The chemical problem at this site is that two unlike surfaces lie side by side. One is greasy, built from helices that present phenylalanine, isoleucine, leucine and proline side chains. The other is polar, a strand carrying lysine and aspartate, with backbone groups able to form hydrogen bonds. A binder has to bury nonpolar bulk against the first while meeting charge and hydrogen-bonding groups on the second. The target is a YafQ family toxin from Pseudomonas, part of a type II toxin-antitoxin system, and the binder is a nanobody. Structures and outcomes alike were computed here; nothing was measured in a laboratory.

Target sequence: MAIYRFSANNSDWCYVGDPYLTLTFVWEYLTLLKIQDTPQFIADFKAQLAAGEDPAPFIEVIQCLEKQLPLPIQHCDNPLAGTGRWCCRISHDWWMIYKADPVAGTITLEQTGSNQYLFE

Starting nanobody sequence: QVQLQESGGGLVAAGGSLRLSCAASGNVSWLNYTGWYRQAPGKERELVASITGRGSTYYADSVKGRFTISRDNAKNTVYLAMASLKPEDTAVYYCAAAYNFRSDSVYLGEEQYHYWGQGTQVTVSS

Structure prediction before any mutation:
Amino acid sequence: MAIYRFSANNSDWCYVGDPYLTLTFVWEYLTLLKIQDTPQFIADFKAQLAAGEDPAPFIEVIQCLEKQLPLPIQHCDNPLAGTGRWCCRISHDWWMIYKADPVAGTITLEQTGSNQYLFE
Amino acid sequence: QVQLQESGGGLVAAGGSLRLSCAASGNVSWLNYTGWYRQAPGKERELVASITGRGSTYYADSVKGRFTISRDNAKNTVYLAMASLKPEDTAVYYCAAAYNFRSDSVYLGEEQYHYWGQGTQVTVSS
Repeated sequence: MAIYRFSANNSDWCYVGDPYLTLTFVWEYLTLLKIQDTPQFIADFKAQLAAGEDPAPFIEVIQCLEKQLPLPIQHCDNPLAGTGRWCCRISHDWWMIYKADPVAGTITLEQTGSNQYLFE
Repeated sequence: QVQLQESGGGLVAAGGSLRLSCAASGNVSWLNYTGWYRQAPGKERELVASITGRGSTYYADSVKGRFTISRDNAKNTVYLAMASLKPEDTAVYYCAAAYNFRSDSVYLGEEQYHYWGQGTQVTVSS
């Protein structure tokens, strides 16, 4: 049984989905997504730690993604066009790009850093 | 910022025992995956033992049965108790720590550790 993730937000909104789904708890914990990283993400995350960023908001995001729960509004989860990839805010000017693969049941952490670093 | 401080190294005769300590300070919340590595002269650094936040442990075959890794959460300190030491155990021992967020984290690759200590020398005389 897969937990269906619902996200209706476009890039102009910092709202992760339907409030109705936000009020419902995880329906099937046996469908936890597997969190994976990449060599690029490993390097990026270390750079954020070296810059003094607090990892606590990142852990909060990862816990939501693993459980297929909507991200809290401050994390501004947005789809990136045509790729199954997403961008969310960890904290002020700290963003993360990840890929959700519902068939494989995985979240792949691809990149993280400032808006300028990721999108410039 | 997190700092890791190793202690407990030194010179010991073959067959002896030592206990290494790795004390973590700073932002230690969720920093609960710890590994001990060693590097002998002219050798690559190798994982010796690791412990997860839930207490699951891993040991390299070369030390299994002789070394024990443990954690004291109240002190944010991880220990490596080394018994029946051999000259082949002579190396600089490093502790490393990581925030635990990967699924299937029985053990981590070396590049996935976020912080490393400065190392402590262990010398086992024949």

Numbering runs straight along each chain and does not follow an antibody scheme. In the starting model, most of the interface came from the nanobody's third loop, CDR3. Its Phe101 sat among the target's Phe41, Phe45, Phe58 and Leu109, while its Tyr99 and His114 lay against other parts of the greasy helical surface. Nearby, Arg102 paired with the target's Asp37, Asp104 paired with Lys34, and Ser103 bonded to the strand at Ile35. From the first loop, CDR1, Trp30 reached the target's Ile59 and Asn27 reached Asp54. Each trial below was compared with the best design so far, called the parent.

Trial 1 was the mutation His114Phe, in CDR3. The histidine had rested on the target's Phe45 and Leu49. The change was favored by the calculation, and His114Phe was carried into the parent. Phe114 kept both contacts and added the target's Lys46. Around it, the binder's Trp30 gained Phe45, Leu49 and Pro55, while Tyr99 gave up Leu49 and Pro55. A likely reason is that a nonpolar ring suits this greasy patch better than the more polar imidazole.

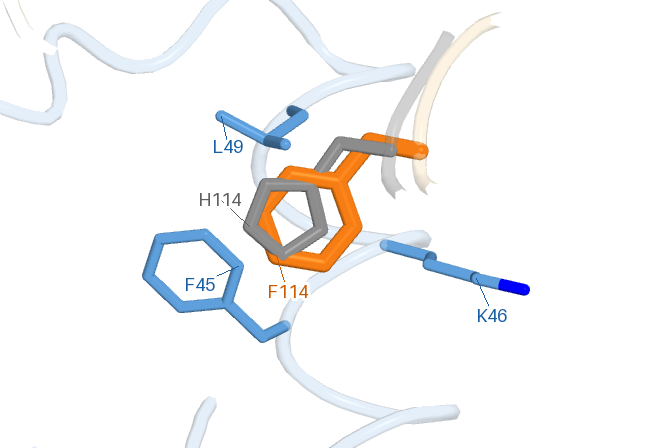
His114Phe in the binder, with the old side chain in gray, the new one in orange and the target's Phe45, Lys46 and Leu49 in blue. Only one of the repeated predictions is pictured each time, with dashes for its possible hydrogen bonds; the description keeps to bonds found in a majority of the models.

Trial 2 was Phe101Val. In the parent, Phe101 was surrounded by the target's Phe41, Ile42, Phe45, Phe58 and Leu109. The calculation disfavored the valine, and the parent stayed as it was. Val101 touched Ile35, Asp37 and Leu109 but no longer reached the three phenylalanines or Ile42; the binder's Tyr99 picked up a contact with Phe58. The smaller side chain probably left much of the greasy surface unfilled.

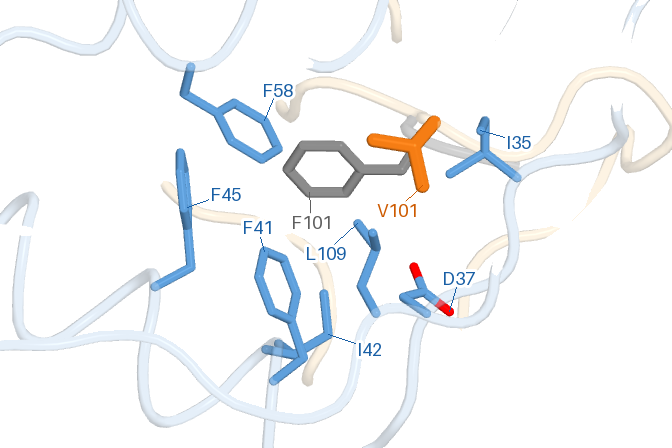
Phe101Val in the binder, with the target's Ile35, Asp37, Phe41, Ile42, Phe45, Phe58 and Leu109.

Trial 3 joined two CDR3 mutations, Ser103Asn/Gln112Glu. Ser103 had lain against the target's Lys34, bonded to the backbone of Ile35 through both its own backbone and its side chain, and hydrogen-bonded with Glu66. Gln112 had rested on Ile42. Together the two were favored by the calculation, and both entered the parent. The side chain of Asn103 now bonded to the backbone of Leu33 as well as Ile35, kept its hydrogen bond with Glu66, and lay against Ile35 and Glu66. Glu112 came near Asp37, a like charge that would not be expected to help by itself. The binder's Asp104 also gained contact with Lys34. The longer amide of Asn103 may have helped by reaching more of the strand, but the trial could not divide the credit between the two mutations.

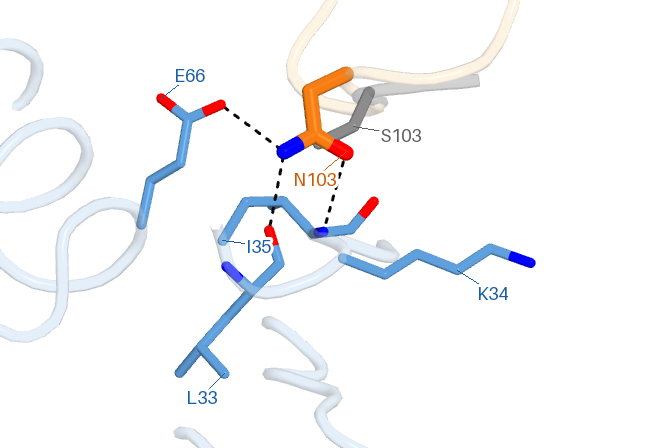
Ser103Asn in the binder, with the target's Leu33, Lys34, Ile35 and Glu66.

Trial 4 was Asn27Lys, in CDR1. Asn27 had made only marginal contact with the target's Asp54 and Pro55. The lysine was disfavored by the calculation, so Asn27 remained in the parent. Lys27 did form a salt bridge with Asp54, which on paper looks like a gain. The contacts do not explain the result; they show only that this added charge pair did not bring a better prediction.

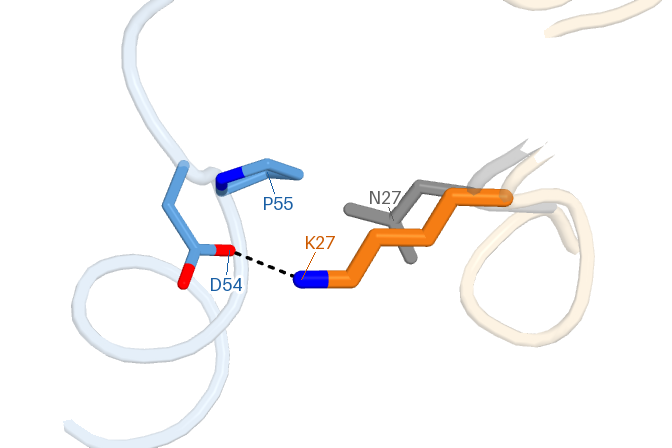
Asn27Lys in the binder, with the target's Asp54 and Pro55.

Trial 5 was Phe114Tyr, at the position first altered in trial 1. Phe114 lay on the target's Phe45, Lys46 and Leu49. The tyrosine was strongly disfavored by the calculation, and the parent kept its phenylalanine. Tyr114 touched the same three residues, but contacts elsewhere thinned: Phe101 lost Ile42, Arg102 lost its packing against Asp37, and Asn103 lost its bond to the backbone of Leu33. The two rings differ only by a hydroxyl, so the likely cause is the added polar group in a largely nonpolar setting.

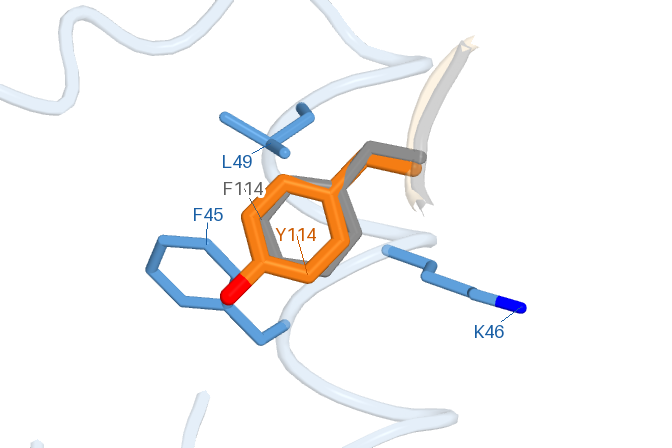
Phe114Tyr in the binder, with the target's Phe45, Lys46 and Leu49.

Trial 6 combined Asn27Lys/Arg102Tyr. Asn27 again had only its marginal contact with Asp54 and Pro55, whereas Arg102 packed against the target's Asp37 and formed a salt bridge with it. The pair was strongly disfavored by the calculation, and neither mutation was kept. The model gave no reliable placement for either new side chain, so there are no new contacts to read. Asn27Lys alone had fared less badly against the same parent, which suggests that replacing Arg102 added to the harm, plausibly because tyrosine cannot supply the positive charge opposite Asp37.

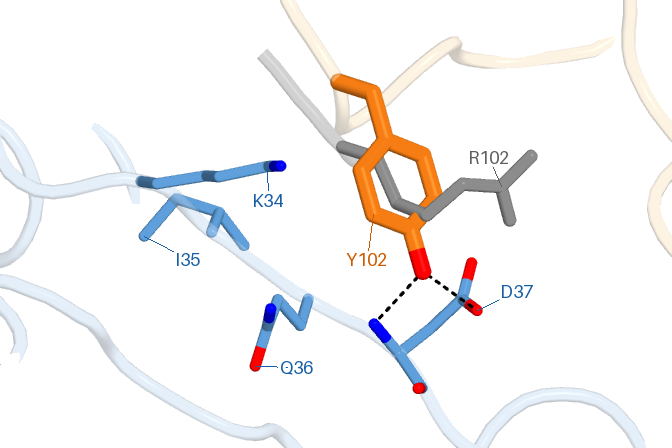
Arg102Tyr in the binder, with the target's Lys34, Ile35, Gln36 and Asp37.

Trial 7 was Asn103Ser, which restored the original residue at 103 while leaving Glu112 in place. Asn103 had bonded to the backbone of Leu33 and Ile35 and to Glu66. The change was neither favored nor disfavored by the calculation, and the parent kept its asparagine. Ser103 returned to Lys34, to its paired backbone and side-chain bonds with Ile35, and to its hydrogen bond with Glu66. The binder's Asp104, however, lost both its salt bridge and its packing with Lys34. Both small polar residues could evidently serve the strand in the model. It follows that asparagine alone does not clearly account for the gain in trial 3; Glu112, or the two together, may have mattered.

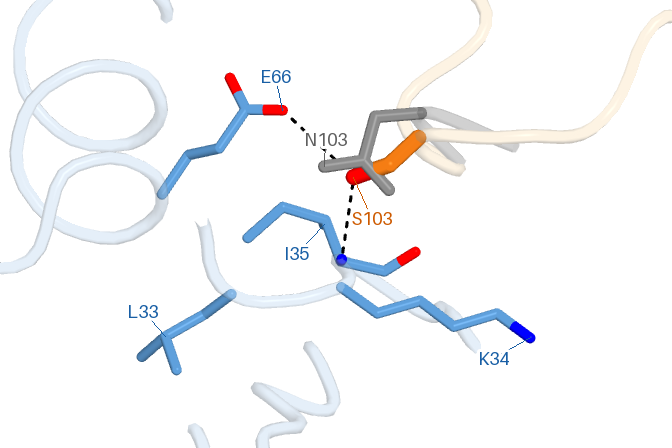
Asn103Ser in the binder, with the target's Leu33, Lys34, Ile35 and Glu66.

Trial 8 was Tyr99Phe. Tyr99 now packed on the target's Ile59. Removing its hydroxyl was disfavored by the calculation, and Tyr99 stayed in the parent. Phe99 held the same contact with Ile59, and the binder's Phe101 even gained one with Asp37. The listed contacts therefore do not explain the loss. The hydroxyl seems to have been of some use, but no hydrogen bond from it to the target was seen.

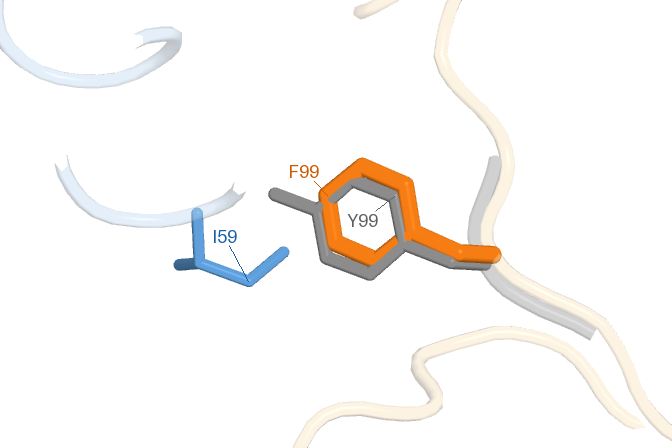
Tyr99Phe in the binder, with the target's Ile59.

Trial 9 was Tyr99Ala, at the same position and with the same Ile59 contact at stake. This mutation was strongly disfavored by the calculation, and the parent was unchanged. Ala99 could not be placed with confidence, so its contacts are unknown. Alanine lacks both the ring and most of the bulk of tyrosine, and that loss is the likeliest reason.

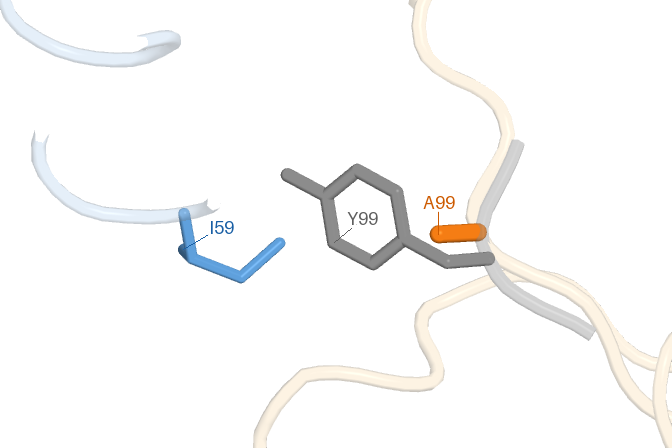
Tyr99Ala in the binder, with the target's Ile59.

Trial 10 paired Asn27Gln/Phe114Tyr. Asn27 only grazed Asp54 and Pro55; Phe114 covered Phe45, Lys46 and Leu49. The combination was strongly disfavored by the calculation, and the parent again stood. Gln27 gained a hydrogen bond with the target's Asp54, and Tyr114 kept all three of its predecessor's contacts, while the binder's Phe101 exchanged Ile42 for Ile62. Since Phe114Tyr alone had been just as firmly disfavored, the tyrosine hydroxyl may again be the main burden. The effect of Gln27 was not isolated, but its new bond did not offset the loss.

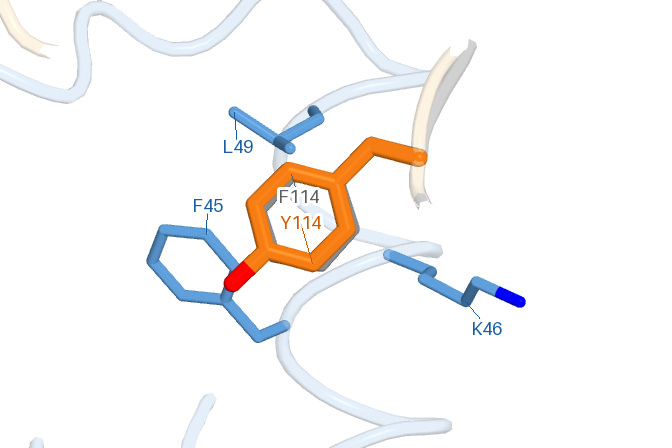
Phe114Tyr in the binder, from the pair Asn27Gln/Phe114Tyr, with the target's Phe45, Lys46 and Leu49.

Trial 11 joined Phe101Leu/Tyr113Leu. Phe101 filled the space among Phe41, Ile42, Phe45, Phe58 and Leu109, while Tyr113 contributed a hydrogen bond from its backbone to the target's Lys46. The pair was strongly disfavored by the calculation and was not carried forward. Leu101 met Ile35, Asp37, Phe58 and Ile62, losing most of the former set. Leu113 kept the backbone bond. Elsewhere, Arg102 lost its packing on Asp37 and Asn103 lost its bonds to the backbone of Leu33 and Ile35. Leucine's lack of an aromatic ring at 101 is a probable contributor, though the share due to Tyr113Leu is unknown.

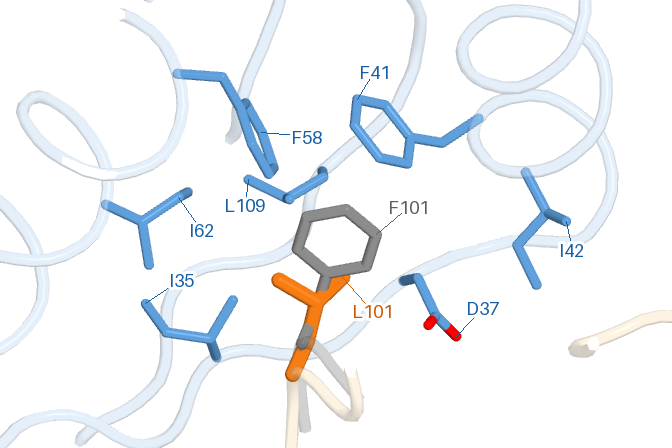
Phe101Leu in the binder, from the pair Phe101Leu/Tyr113Leu, with the target's Ile35, Asp37, Phe41, Ile42, Phe58, Ile62 and Leu109.

Trial 12 joined Val106Gly/Glu111Ser. Val106, in CDR3, had no lasting contact with the target. Glu111 touched it through a backbone hydrogen bond to Lys46. The two together were favored by the calculation, and both became part of the parent. Ser111 kept the backbone bond, Gly106 remained clear of the target, and contact with Lys34 passed from the binder's Asp104 to its Asn103. These small shifts do not explain the gain, nor can it be assigned to either mutation. They do show that the bond at 111 survived the loss of the glutamate side chain.

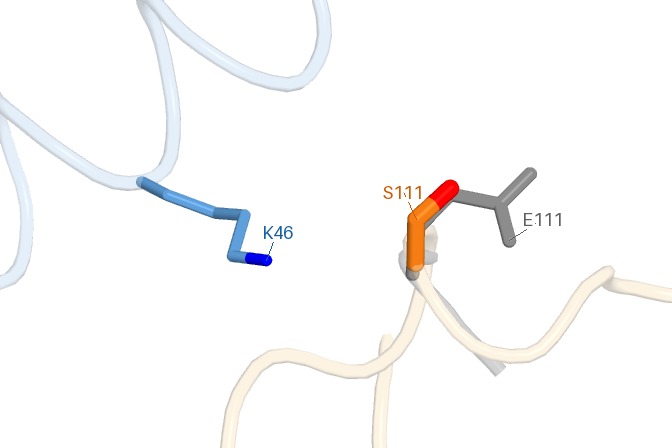
Glu111Ser in the binder, with the target's Lys46.

Trial 13 combined Tyr99Asn/Asn103Ser. Tyr99 packed on Ile59, and Asn103 held the strand through the backbone of Leu33 and Ile35 while also touching Lys34 and Glu66. The pair was strongly disfavored by the calculation, and the parent was retained. Neither new side chain had a trustworthy position. Asn103Ser had been close to neutral in an earlier parent, so the loss of the tyrosine ring, replaced by a small polar amide, is the more likely source of the damage.

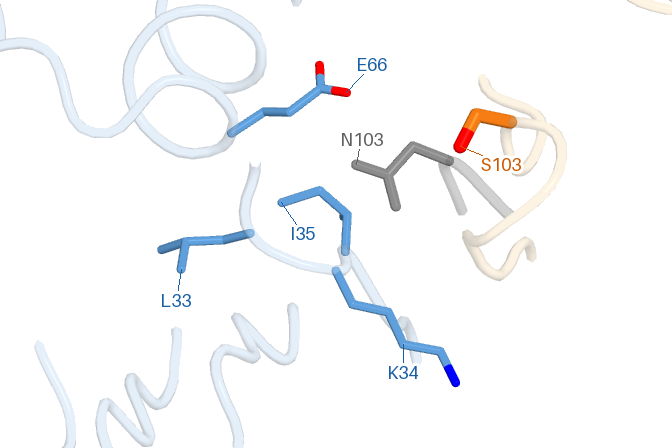
Asn103Ser in the binder, from the pair Tyr99Asn/Asn103Ser, laid onto the earlier design's pose, with the target's Leu33, Lys34, Ile35 and Glu66.

Trial 14 was Tyr99Ile, exchanging the ring on Ile59 for a branched nonpolar chain. The calculation strongly disfavored it, and Tyr99 was kept. Ile99 packed on the target's Phe45 instead of Ile59; meanwhile Trp30 lost its contact with Phe45, and Asn103 lost its packing on Glu66. Greasiness alone evidently did not replace tyrosine here, probably because isoleucine has neither the aromatic ring nor the hydroxyl.

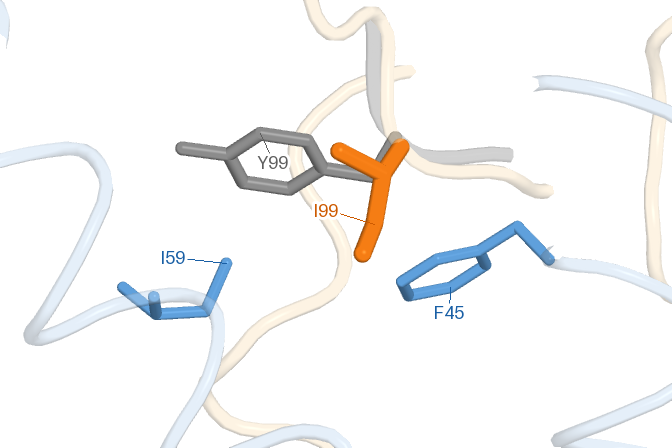
Tyr99Ile in the binder, with the target's Phe45 and Ile59.

Trial 15 paired Asn27Val/Phe101Gln. Asn27 had its slight contact with Asp54 and Pro55, and Phe101 its broad one with Phe41, Ile42, Phe45, Phe58 and Leu109. Together the mutations were strongly disfavored by the calculation, leaving the parent intact. No dependable pose was available for either. A polar amide is a poor match for the greasy surroundings of 101, which probably accounts for much of the result, although Asn27Val was never tried alone.

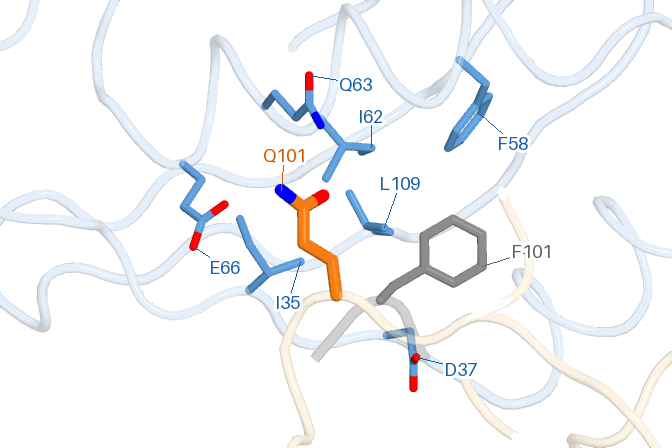
Phe101Gln in the binder, from the pair Asn27Val/Phe101Gln, laid onto the earlier design's pose, with the target's Ile35, Asp37, Phe58, Ile62, Gln63, Glu66 and Leu109.

Trial 16 joined Arg102Gln/Phe114Asp. Arg102 formed the salt bridge with Asp37, and Phe114 lay over Phe45, Lys46 and Leu49. The pair was strongly disfavored by the calculation, and the parent did not change. Again the new side chains could not be placed reliably. Glutamine gives up the positive charge facing Asp37, and aspartate puts a negative charge where a nonpolar ring had been; either could have hurt, and the trial does not separate them.

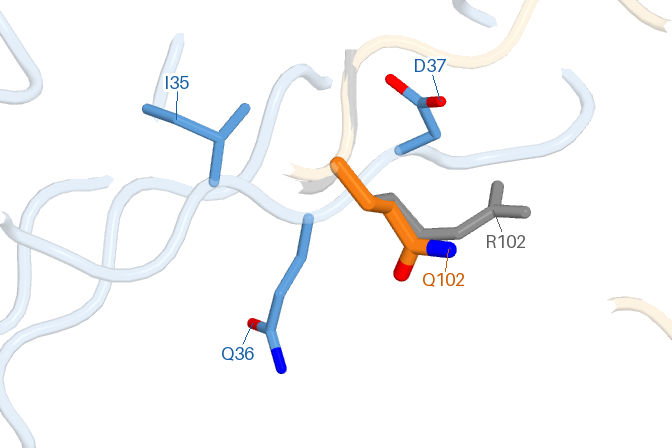
Arg102Gln in the binder, from the pair Arg102Gln/Phe114Asp, with the target's Ile35, Gln36 and Asp37.

Trial 17 combined Phe101Leu/Asn103Val. Phe101 held its greasy pocket, and Asn103 its hydrogen bonds to the strand and Glu66. The calculation strongly disfavored the pair, and neither mutation was adopted. With no confident placement for Leu101 or Val103, only the chemistry offers a clue: one change removed an aromatic ring, and the other a side chain able to hydrogen-bond. Their separate shares remain unknown.

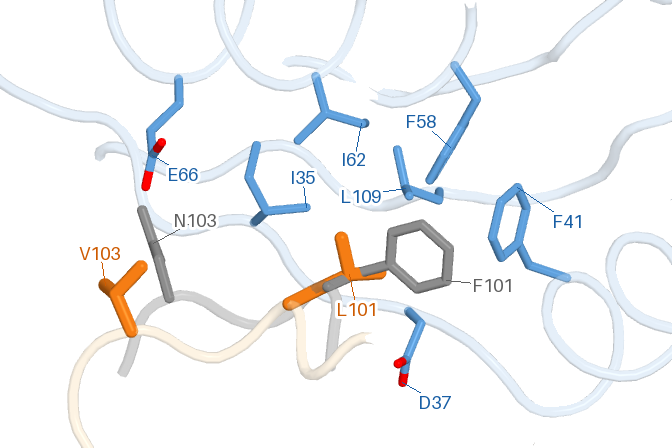
Phe101Leu/Asn103Val in the binder, with the target's Ile35, Asp37, Phe41, Phe58, Ile62, Glu66 and Leu109.

The best design overall was therefore the parent set in trial 12, carrying His114Phe, Ser103Asn, Gln112Glu, Val106Gly and Glu111Ser. It was strongly favored by the calculation over the starting nanobody, and its modelled interface was confident.

Final nanobody sequence: QVQLQESGGGLVAAGGSLRLSCAASGNVSWLNYTGWYRQAPGKERELVASITGRGSTYYADSVKGRFTISRDNAKNTVYLAMASLKPEDTAVYYCAAAYNFRNDSGYLGESEYFYWGQGTQVTVSS

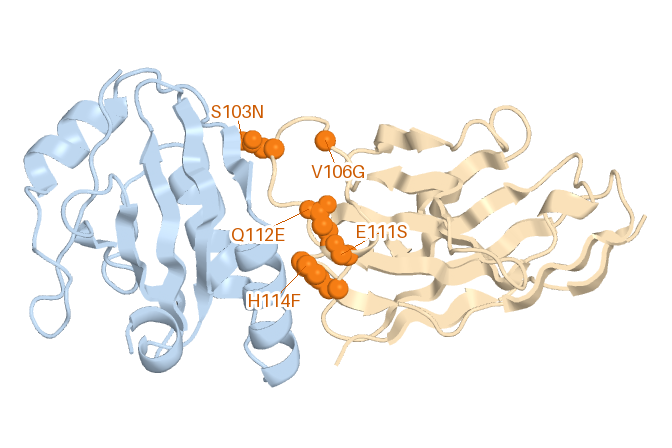
The whole final complex, with the target in pale blue, the binder in pale orange and the side chains that differ from the start as orange spheres.

For this target, the predictions favored aromatic side chains on the greasy helices, each with its own requirement. Position 101 called for phenylalanine: valine alone was disfavored, and leucine and glutamine fared badly in pairs. Position 114 also favored phenylalanine, over histidine and clearly over tyrosine, so polar groups are best avoided there; aspartate was tested only alongside another change. Position 99 favored tyrosine. Phenylalanine came closer than alanine or isoleucine, which suggests that the ring matters most and the hydroxyl somewhat. Trp30 covered Phe45, Leu49, Pro55 and Ile59 in the final model, but it was never varied, so its importance is inferred from contacts alone.

On the polar side, the predictions favored keeping Arg102 opposite the target's Asp37, though its replacements were always tested with a second mutation. Position 103 needed a small side chain that can hydrogen-bond to the strand, and asparagine and serine served about equally; valine was tried only together with Phe101Leu. Positions 111 and 113 met Lys46 through their backbones, which kept those bonds when the side chains changed. Glu112 and Gly106 came in with partners, so their own value is unsettled. At position 27, new polar contacts with Asp54 brought no predicted benefit: lysine alone was disfavored, and glutamine was seen only beside a harmful change. The safest reading is to leave Asn27 alone, protect the aromatic residues and Arg102, and test the paired mutations separately.